# Changes to a minibinder against a translation initiation factor

The target is a translation initiation factor from the Cyanobacteriota/Melainabacteria group.

Target sequence: MMIRLIMQGGRRKPLASASGGTTSSSSEKGKDKVRVMLESKGRRGKQVTCISGLSLSLAELDNLASRLKQSCGTGGTVKDGRIEIQGDNCDRVLSVLAELGYNAKRAGAPSKRR

Starting binder sequence: QKISDEQWKKLAKKVEKLKEEMLKKAKDNGDKVMVAKKIKKFEKVKEKDDFIEWIEDLLDNMAMNYDMSDKEYDKRLDKFLKILQ

The two are predicted to dock like this:
Amino acid sequence: MMIRLIMQGGRRKPLASASGGTTSSSSEKGKDKVRVMLESKGRRGKQVTCISGLSLSLAELDNLASRLKQSCGTGGTVKDGRIEIQGDNCDRVLSVLAELGYNAKRAGAPSKRR
Amino acid sequence: QKISDEQWKKLAKKVEKLKEEMLKKAKDNGDKVMVAKKIKKFEKVKEKDDFIEWIEDLLDNMAMNYDMSDKEYDKRLDKFLKILQ
């Protein structure tokens, strides 16, 4: 997989004038508060991995959802600006999002076993 | 507990129709890959309980991605369960 071609590494900061380097912020994808949460949905309590907080167009969400479905080997959909992936796939989803440059965090994790 | 050859033939026929339906409704390559992977799992199923888990997983996917009421879900599942009787 040619991840480096997807990142287009030459697009960091086209403004090269001496306007002052006040940009000490993280990458654009790292600014999104992306959350990955396991939910139980429907009348049968089926598990769904939900990804929210993505600042993406509908077309971009559809492409990401397709990528996540392929990686997880399961179904999924885009709904209300979120991506839903069938089953408990939080770890795989977090891994894929990290590879793509997102700073995604797991939310709604179950408490420690007691 | 084992699926008989006669039962398997009936199940496979219905599974093929579901495969065709899911592929017709597939929106992207992710859906097509998912269908192919689930069908490969079906080909390895030998026990009735494993088939029940497999078909429930498949129908859950259809319900999540397509318009399917709880009644339609239950009707589809029941048709498979009757074959396993």
């Amino acid at each position: 997989m040619m991840i480096r071609l997807i990142m287009q590494g030459g697009r960091r900061k086209p403004l090269a004038s001496a306007s002052g380097g006040t940009t000490s912020s993280s990458s654009e994808k790292g600014k999104d508060k992306v959350r990955v949460m396991l939910e139980s949905k429907g009348r049968r309590g089926k598990q769904v991995t939900c990804i929210s907080g993505l600042s993406l167009s509908l077309a971009e969400l559809d492409n990401l959802a397709s990528r996540l479905k392929q990686s997880c080997g399961t179904g999924g959909t885009v709904k209300d600006g979120r991506i839903e992936i069938q089953g408990d796939n939080c770890d795989r989803v977090l891994s894929v999002l990290a590879e793509l440059g997102y700073n995604a965090k797991r939310a709604g994790a179950p408490s420690k076993r007691r | 507990q084992k699926i008989s050859d006669e039962q398997w033939k009936k199940l496979a026929k219905k599974v093929e129709k579901l495969k065709e339906e899911m592929l017709k409704k597939a929106k992207d390559n992710g859906d097509k890959v998912m269908v192919a992977k689930k069908i490969k799992k079906f080909e390895k199923v030998k026990e009735k309980d494993d088939f029940i888990e497999w078909i429930e997983d498949l129908l859950d996917n259809m319900a999540m991605n397509y318009d399917m009421s709880d009644k339609e879900y239950d009707k589809r599942l029941d048709k498979f369960l009757k074959i396993l009787q």

All structures and binding effects described here are computed predictions, not experimental measurements.

## M64N

The M64N variant is predicted to lose much affinity relative to the parent, the best design so far. Met64, in binder helix 3, packs against target Val48, Gly76, Thr77 and Gln86. The variant has no reliable pose, but a polar amide probably suits this partly nonpolar strand surface poorly.

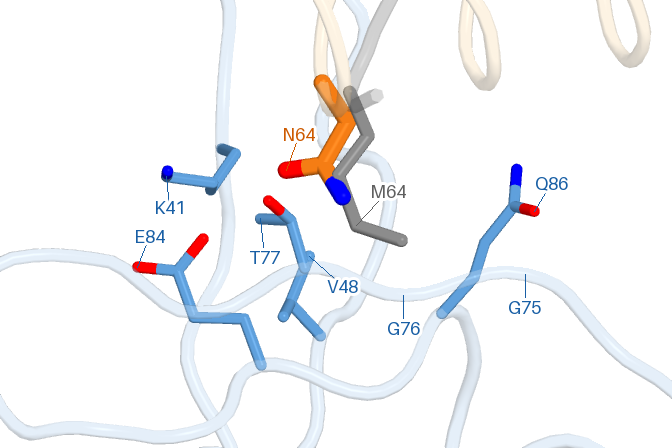
M64N near target Val48, Gly76, Thr77 and Gln86, with the old side chain gray, the new one orange and target residues blue. Throughout, dashed lines are the polar contacts of just the one model drawn; only those that persist from model to model count as bonds in the text.

## G30E+K37A+D70Y

Modelled with the target, G30E+K37A+D70Y appears a much weaker binder and cannot be placed confidently. In the parent, Gly30 makes a backbone hydrogen bond to target Ser66, Lys37 contacts target Gly73, and Asp70 lies against target Arg43. Glutamate may crowd the close approach at position 30, although no change is isolated.

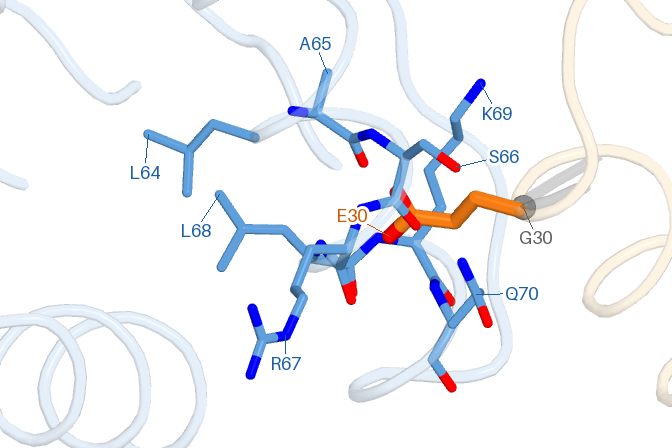
G30E near target Ser66 and Lys69, with the variant laid onto the parent's pose.

## D60Q

The D60Q change compromises predicted affinity. Asp60, in binder helix 3, packs against target Lys46 and forms a salt bridge with it. The new pose is uncertain, but glutamine is neutral, so the lost charge pairing is a likely cause.

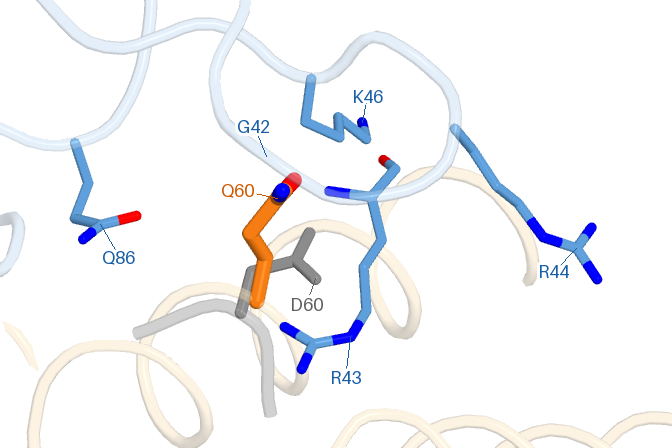
D60Q beside target Arg44 and Lys46.

## D28S+D60Q+D70S

Following D28S+D60Q+D70S, the modelled complex is far less stable and poorly defined. Three carboxylates disappear from opposite target Lys69, Lys46 and Arg43, respectively. The loss exceeds that of D60Q alone, suggesting that Asp28, Asp70 or both also contribute.

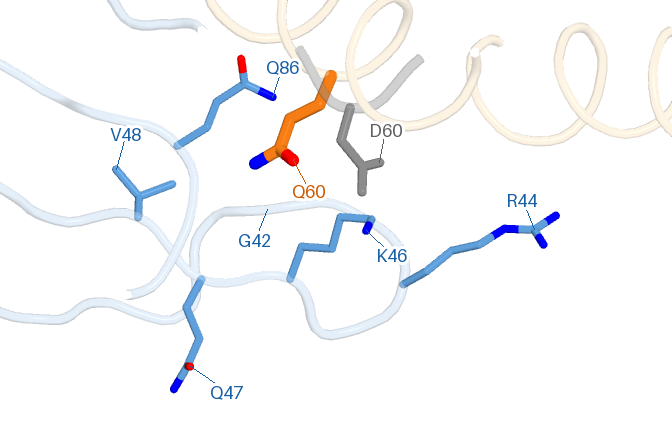
D60Q, within the triple variant, near target Lys46 and Gln86.

## D31E+D70S+Y73E

D31E+D70S+Y73E leaves a weaker predicted binder with no dependable pose. Glu31 keeps the charge that pairs Asp31 with target Lys69, but lengthens the side chain. In binder helix 4, Asp70 and Tyr73 lie against target Arg43 and Arg44, and their replacements may fit those arginines less well.

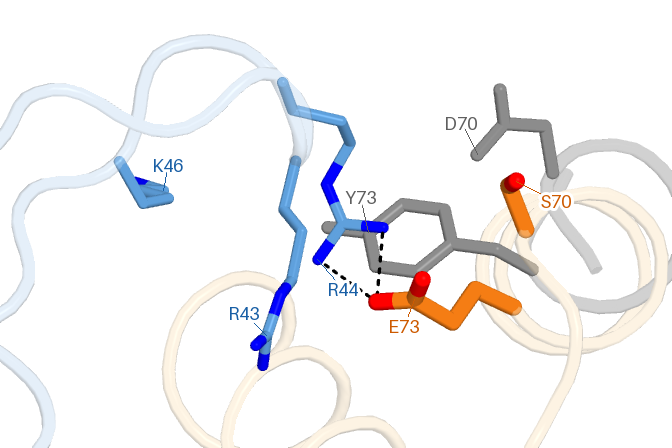
Y73E and D70S near target Arg43 and Arg44.

## M34L+M64K+Y73E

The M34L+M64K+Y73E variant is expected to lose affinity sharply, and its placement is unresolved. The parent's Met34 covers target Thr74 and Gly75, Met64 the adjoining strands, and Tyr73 target Arg44. Charge at position 64 could be costly on a partly nonpolar surface, but all three packing residues change together.

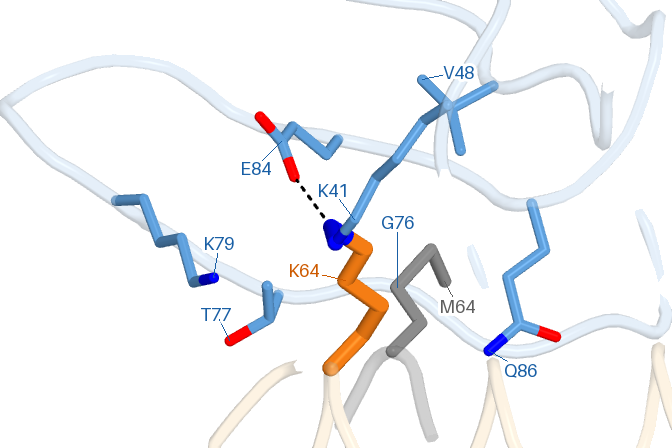
M64K near target Val48, Thr77 and Glu84.

## G30N+D60K+D74E

In the model, G30N+D60K+D74E seems a far weaker binder, without a settled pose. Lys60 replaces the salt bridge to target Lys46 with possible repulsion, while Asn30 adds bulk near target Ser66. Either could matter more than changing Asp74, which has no consistent contact in the parent.

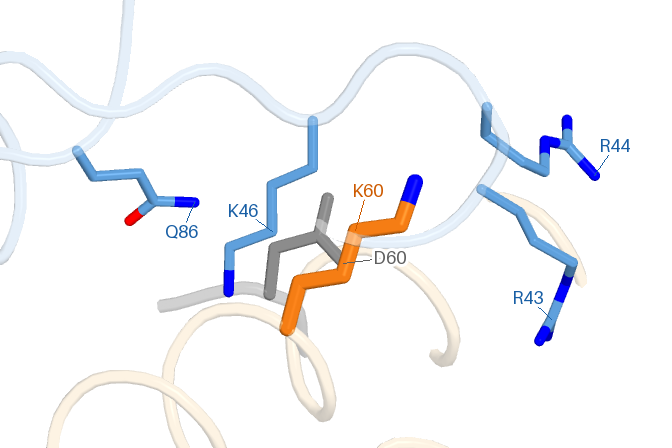
D60K near target Arg44 and Lys46.

## N29S+D60W+D70S

The N29S+D60W+D70S changes severely reduce computed affinity and give no trustworthy pose. Asn29 only grazes target Ser66 and Gln70. The likelier causes are a bulky, neutral ring facing target Lys46 and the missing carboxylate beside target Arg43.

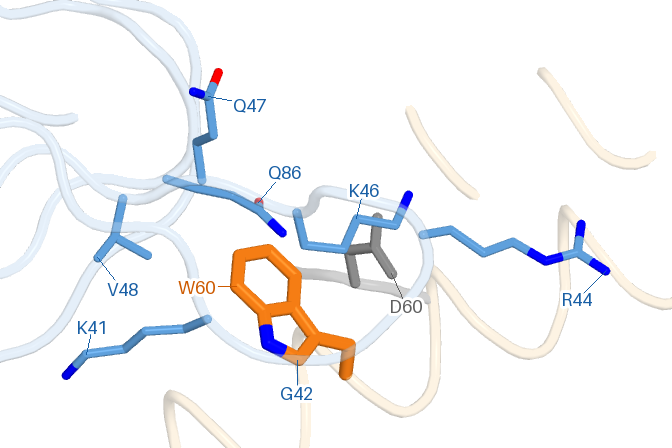
D60W near target Lys46, Val48 and Gln86.

## A12D+N29E+K37N

After A12D+N29E+K37N, the complex is predicted to be more stable, and this variant becomes the parent. Glu29 packs against target Gln70, which Asn29 only brushed. Asn37 keeps the contact with target Gly73, while position 12 in helix 1 remains without a steady partner. Each change makes the binder more negative, which may suit this basic site, but their contributions cannot be separated.

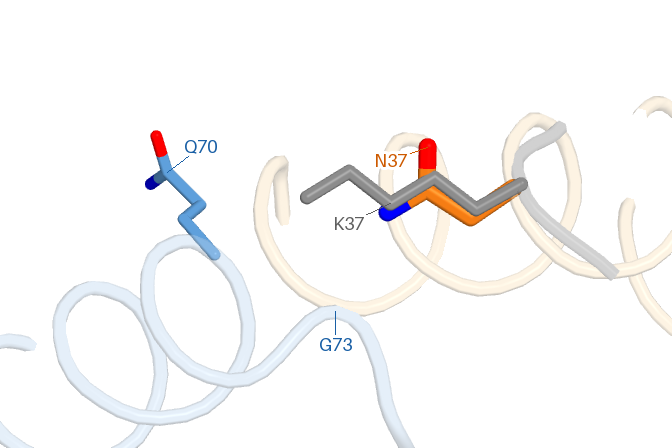
K37N near target Gln70 and Gly73.

## E29K+G30H+K38H

E29K+G30H+K38H yields a much weaker predicted binder whose position is uncertain. These helix 2 changes reverse the charge beside target Gln70, put a ring near target Ser66, and replace a lysine that hydrogen-bonds to target Thr74 and Gln86. Crowding at position 30 is again plausible but unproven.

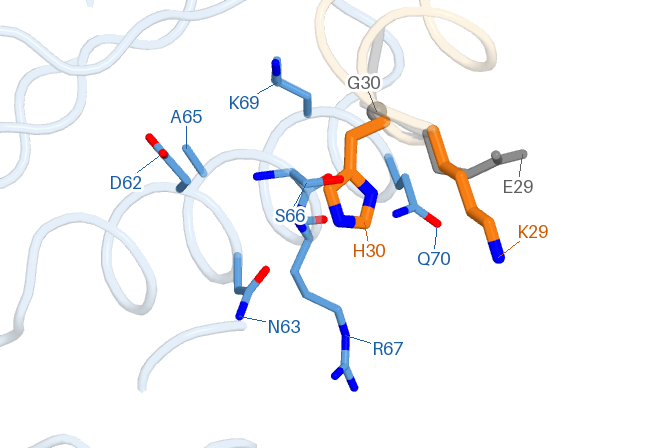
G30H and E29K near target Ser66, Lys69 and Gln70, with the variant laid onto the parent's pose.

## A63E+N65S+M68L

The A63E+N65S+M68L variant is predicted to gain substantial affinity and is carried forward. Ala63 has no regular contact, whereas Glu63 forms salt bridges with target Arg44 and Lys46. Ser65 only skims target Gly76, losing the hydrogen bond from Asn65 to its backbone, and loop position 68 has no steady contact either way. The salt bridges are the most visible gain, though their effect is not isolated.

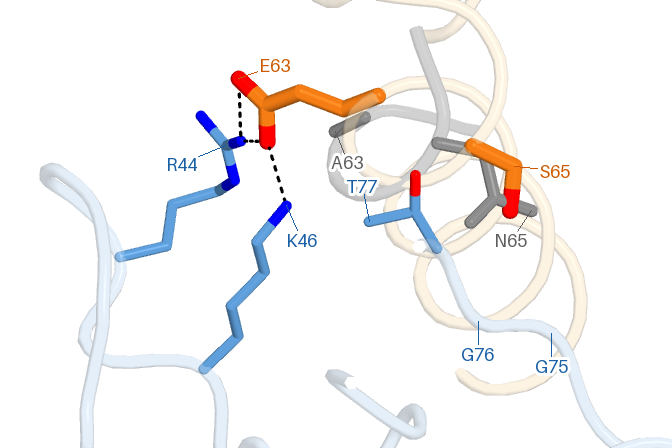
N65S and A63E near target Arg44, Lys46 and Gly76.

## M34H+N37L+N61L

Modelled in complex, M34H+N37L+N61L looks a far weaker binder and lacks a credible pose. His34 replaces flexible packing on target Thr74 and Gly75 with a polar ring. Leu37 cannot reproduce the hydrogen bond from Asn37 to the target's Gly73 backbone, and Leu61 removes an amide lightly touching target Gly75, Gly76 and Gln86. This stretch of exposed backbone may need polar partners.

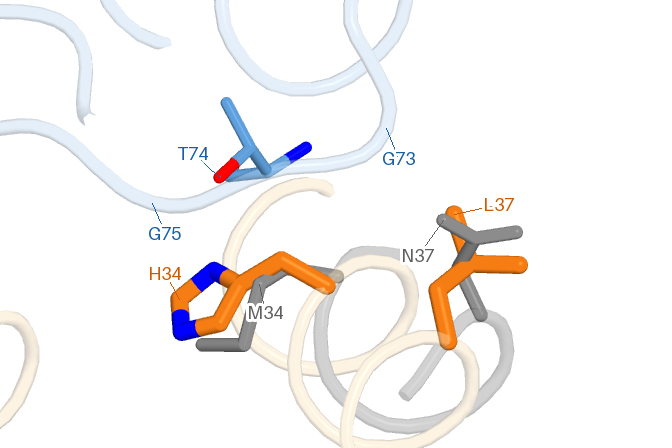
M34H and N37L beside target Gly73, Thr74 and Gly75.

## D57A

The D57A change lowers predicted affinity. Ala57, in binder helix 3, retains the backbone hydrogen bond to target Gln86 but loses the side-chain one. That bond, or the negative charge, apparently helps this parent.

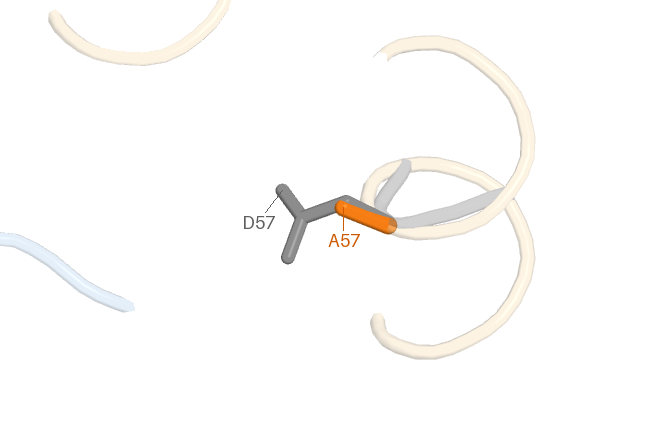
D57A, with the parent laid onto the new pose and no target residue close enough to draw.

## E63F

Following E63F, the modelled complex is about equally stable, and the parent is kept. Phe63 trades the salt bridges to target Arg44 and Lys46 for packing on target Arg43. Binder Tyr73 also gains Arg43, and Ser65 hydrogen-bonds to the target's Gly76 backbone, while Asp60 and Asp70 lose packing on target Lys46 and Arg43. These exchanges may balance, so charge at position 63 seems dispensable.

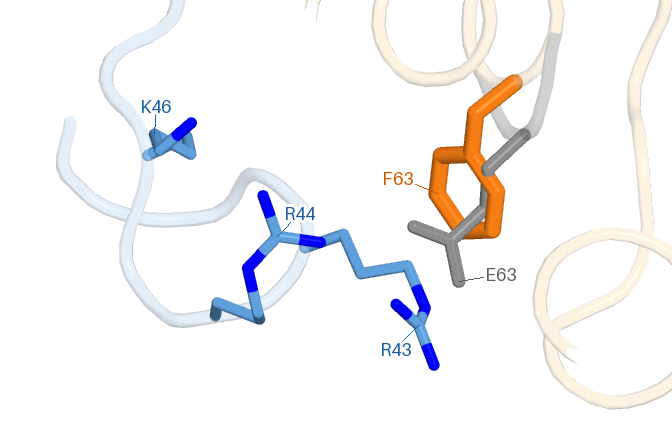
E63F near target Arg43, Arg44 and Lys46.

## E29N+M64F+S65N

E29N+M64F+S65N makes the binder much weaker in the prediction. Asn29 loosens the contact with target Gln70, while Asn65 regains its bond to the target's Gly76 backbone. Phe64 keeps methionine's contacts and adds target Thr77 and Glu84. Target Gln86 gains a hydrogen bond from binder Asn61 but loses those from the Lys38 and Asp57 side chains. The ring may displace its neighbours, although the two reversions could also contribute.

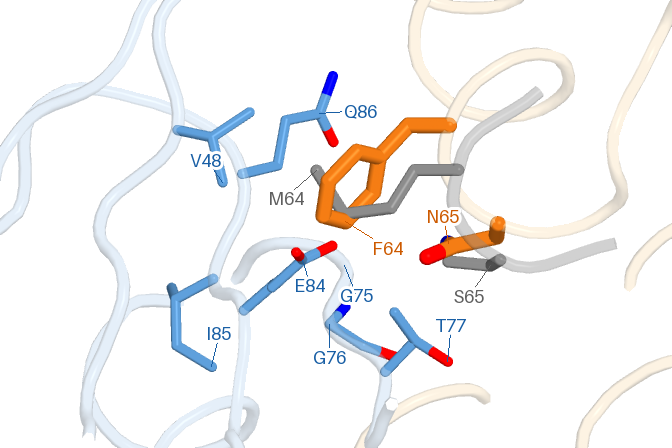
M64F and S65N near target Val48, Gly76, Glu84 and Gln86.

## M64A

The M64A variant is predicted to gain affinity and replaces the parent. Alanine gives up methionine's packing on target Val48, Gly76, Ile85 and Gln86 and rests on target Gly75. Binder Met34 gains target Gly73, and Asn61 gains target Thr74. However, Lys38 and Asp57 lose their hydrogen bonds to target Gln86, and binder Lys27 approaches the like-charged target Lys69. The contacts alone do not explain the gain. A small nonpolar residue may let helix 3 settle closer, as asparagine, lysine and phenylalanine perhaps cannot.

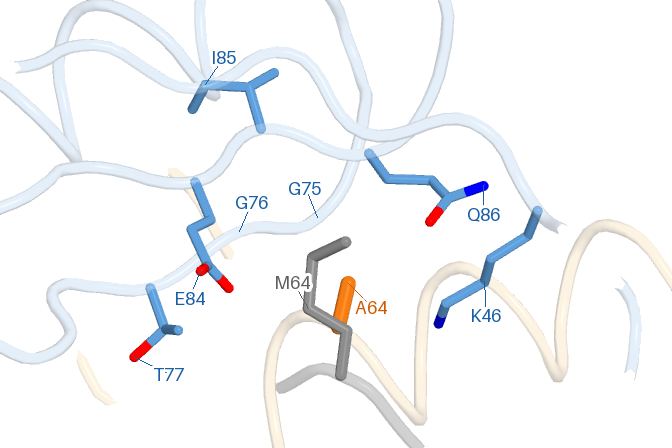
M64A near target Gly75, Gly76 and Gln86.

## What the target favors

The best design combines A12D+N29E+K37N+A63E+M64A+N65S+M68L. It is predicted to bind far better than the starting design, with a confidently modelled interface.

Final binder sequence: QKISDEQWKKLDKKVEKLKEEMLKKAKDEGDKVMVANKIKKFEKVKEKDDFIEWIEDLLDNMEASYDLSDKEYDKRLDKFLKILQ

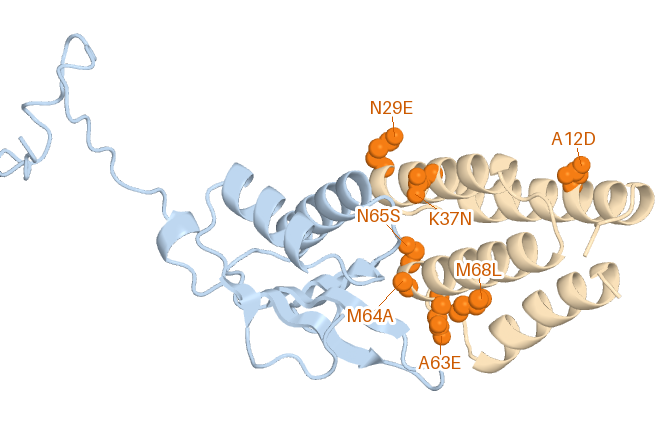
The final complex, with the target pale blue, the binder pale orange and side chains that differ from the start as orange spheres.

The predictions favor acidic binder residues facing the target's basic ones: Asp28 and Asp31 at Lys69, Asp60 and Glu63 at Lys46, and Asp70 and Asp74 at Arg43. Asp60 has the most direct support, while position 63 also tolerates phenylalanine. Binder Tyr73 packs on target Arg44.

Along target Gly73 to Gly76, the models favor close packing by binder Met34 and Ala64, with Asn37, Asn61 and Ser65 hydrogen-bonding to the target backbone. Against the target helix, they favor binder Gly30 at Ser66, and Glu29 and Val33 at Gln70. Binder Asp57 helps while Met64 is present, but its bonds to target Gln86 are absent from the final complex.

The predictions argue against removing the charge at position 60 or placing asparagine at 64. On the weaker evidence of combined changes, they also disfavor enlarging Gly30, replacing Met34 or Tyr73, and putting lysine or phenylalanine at 64.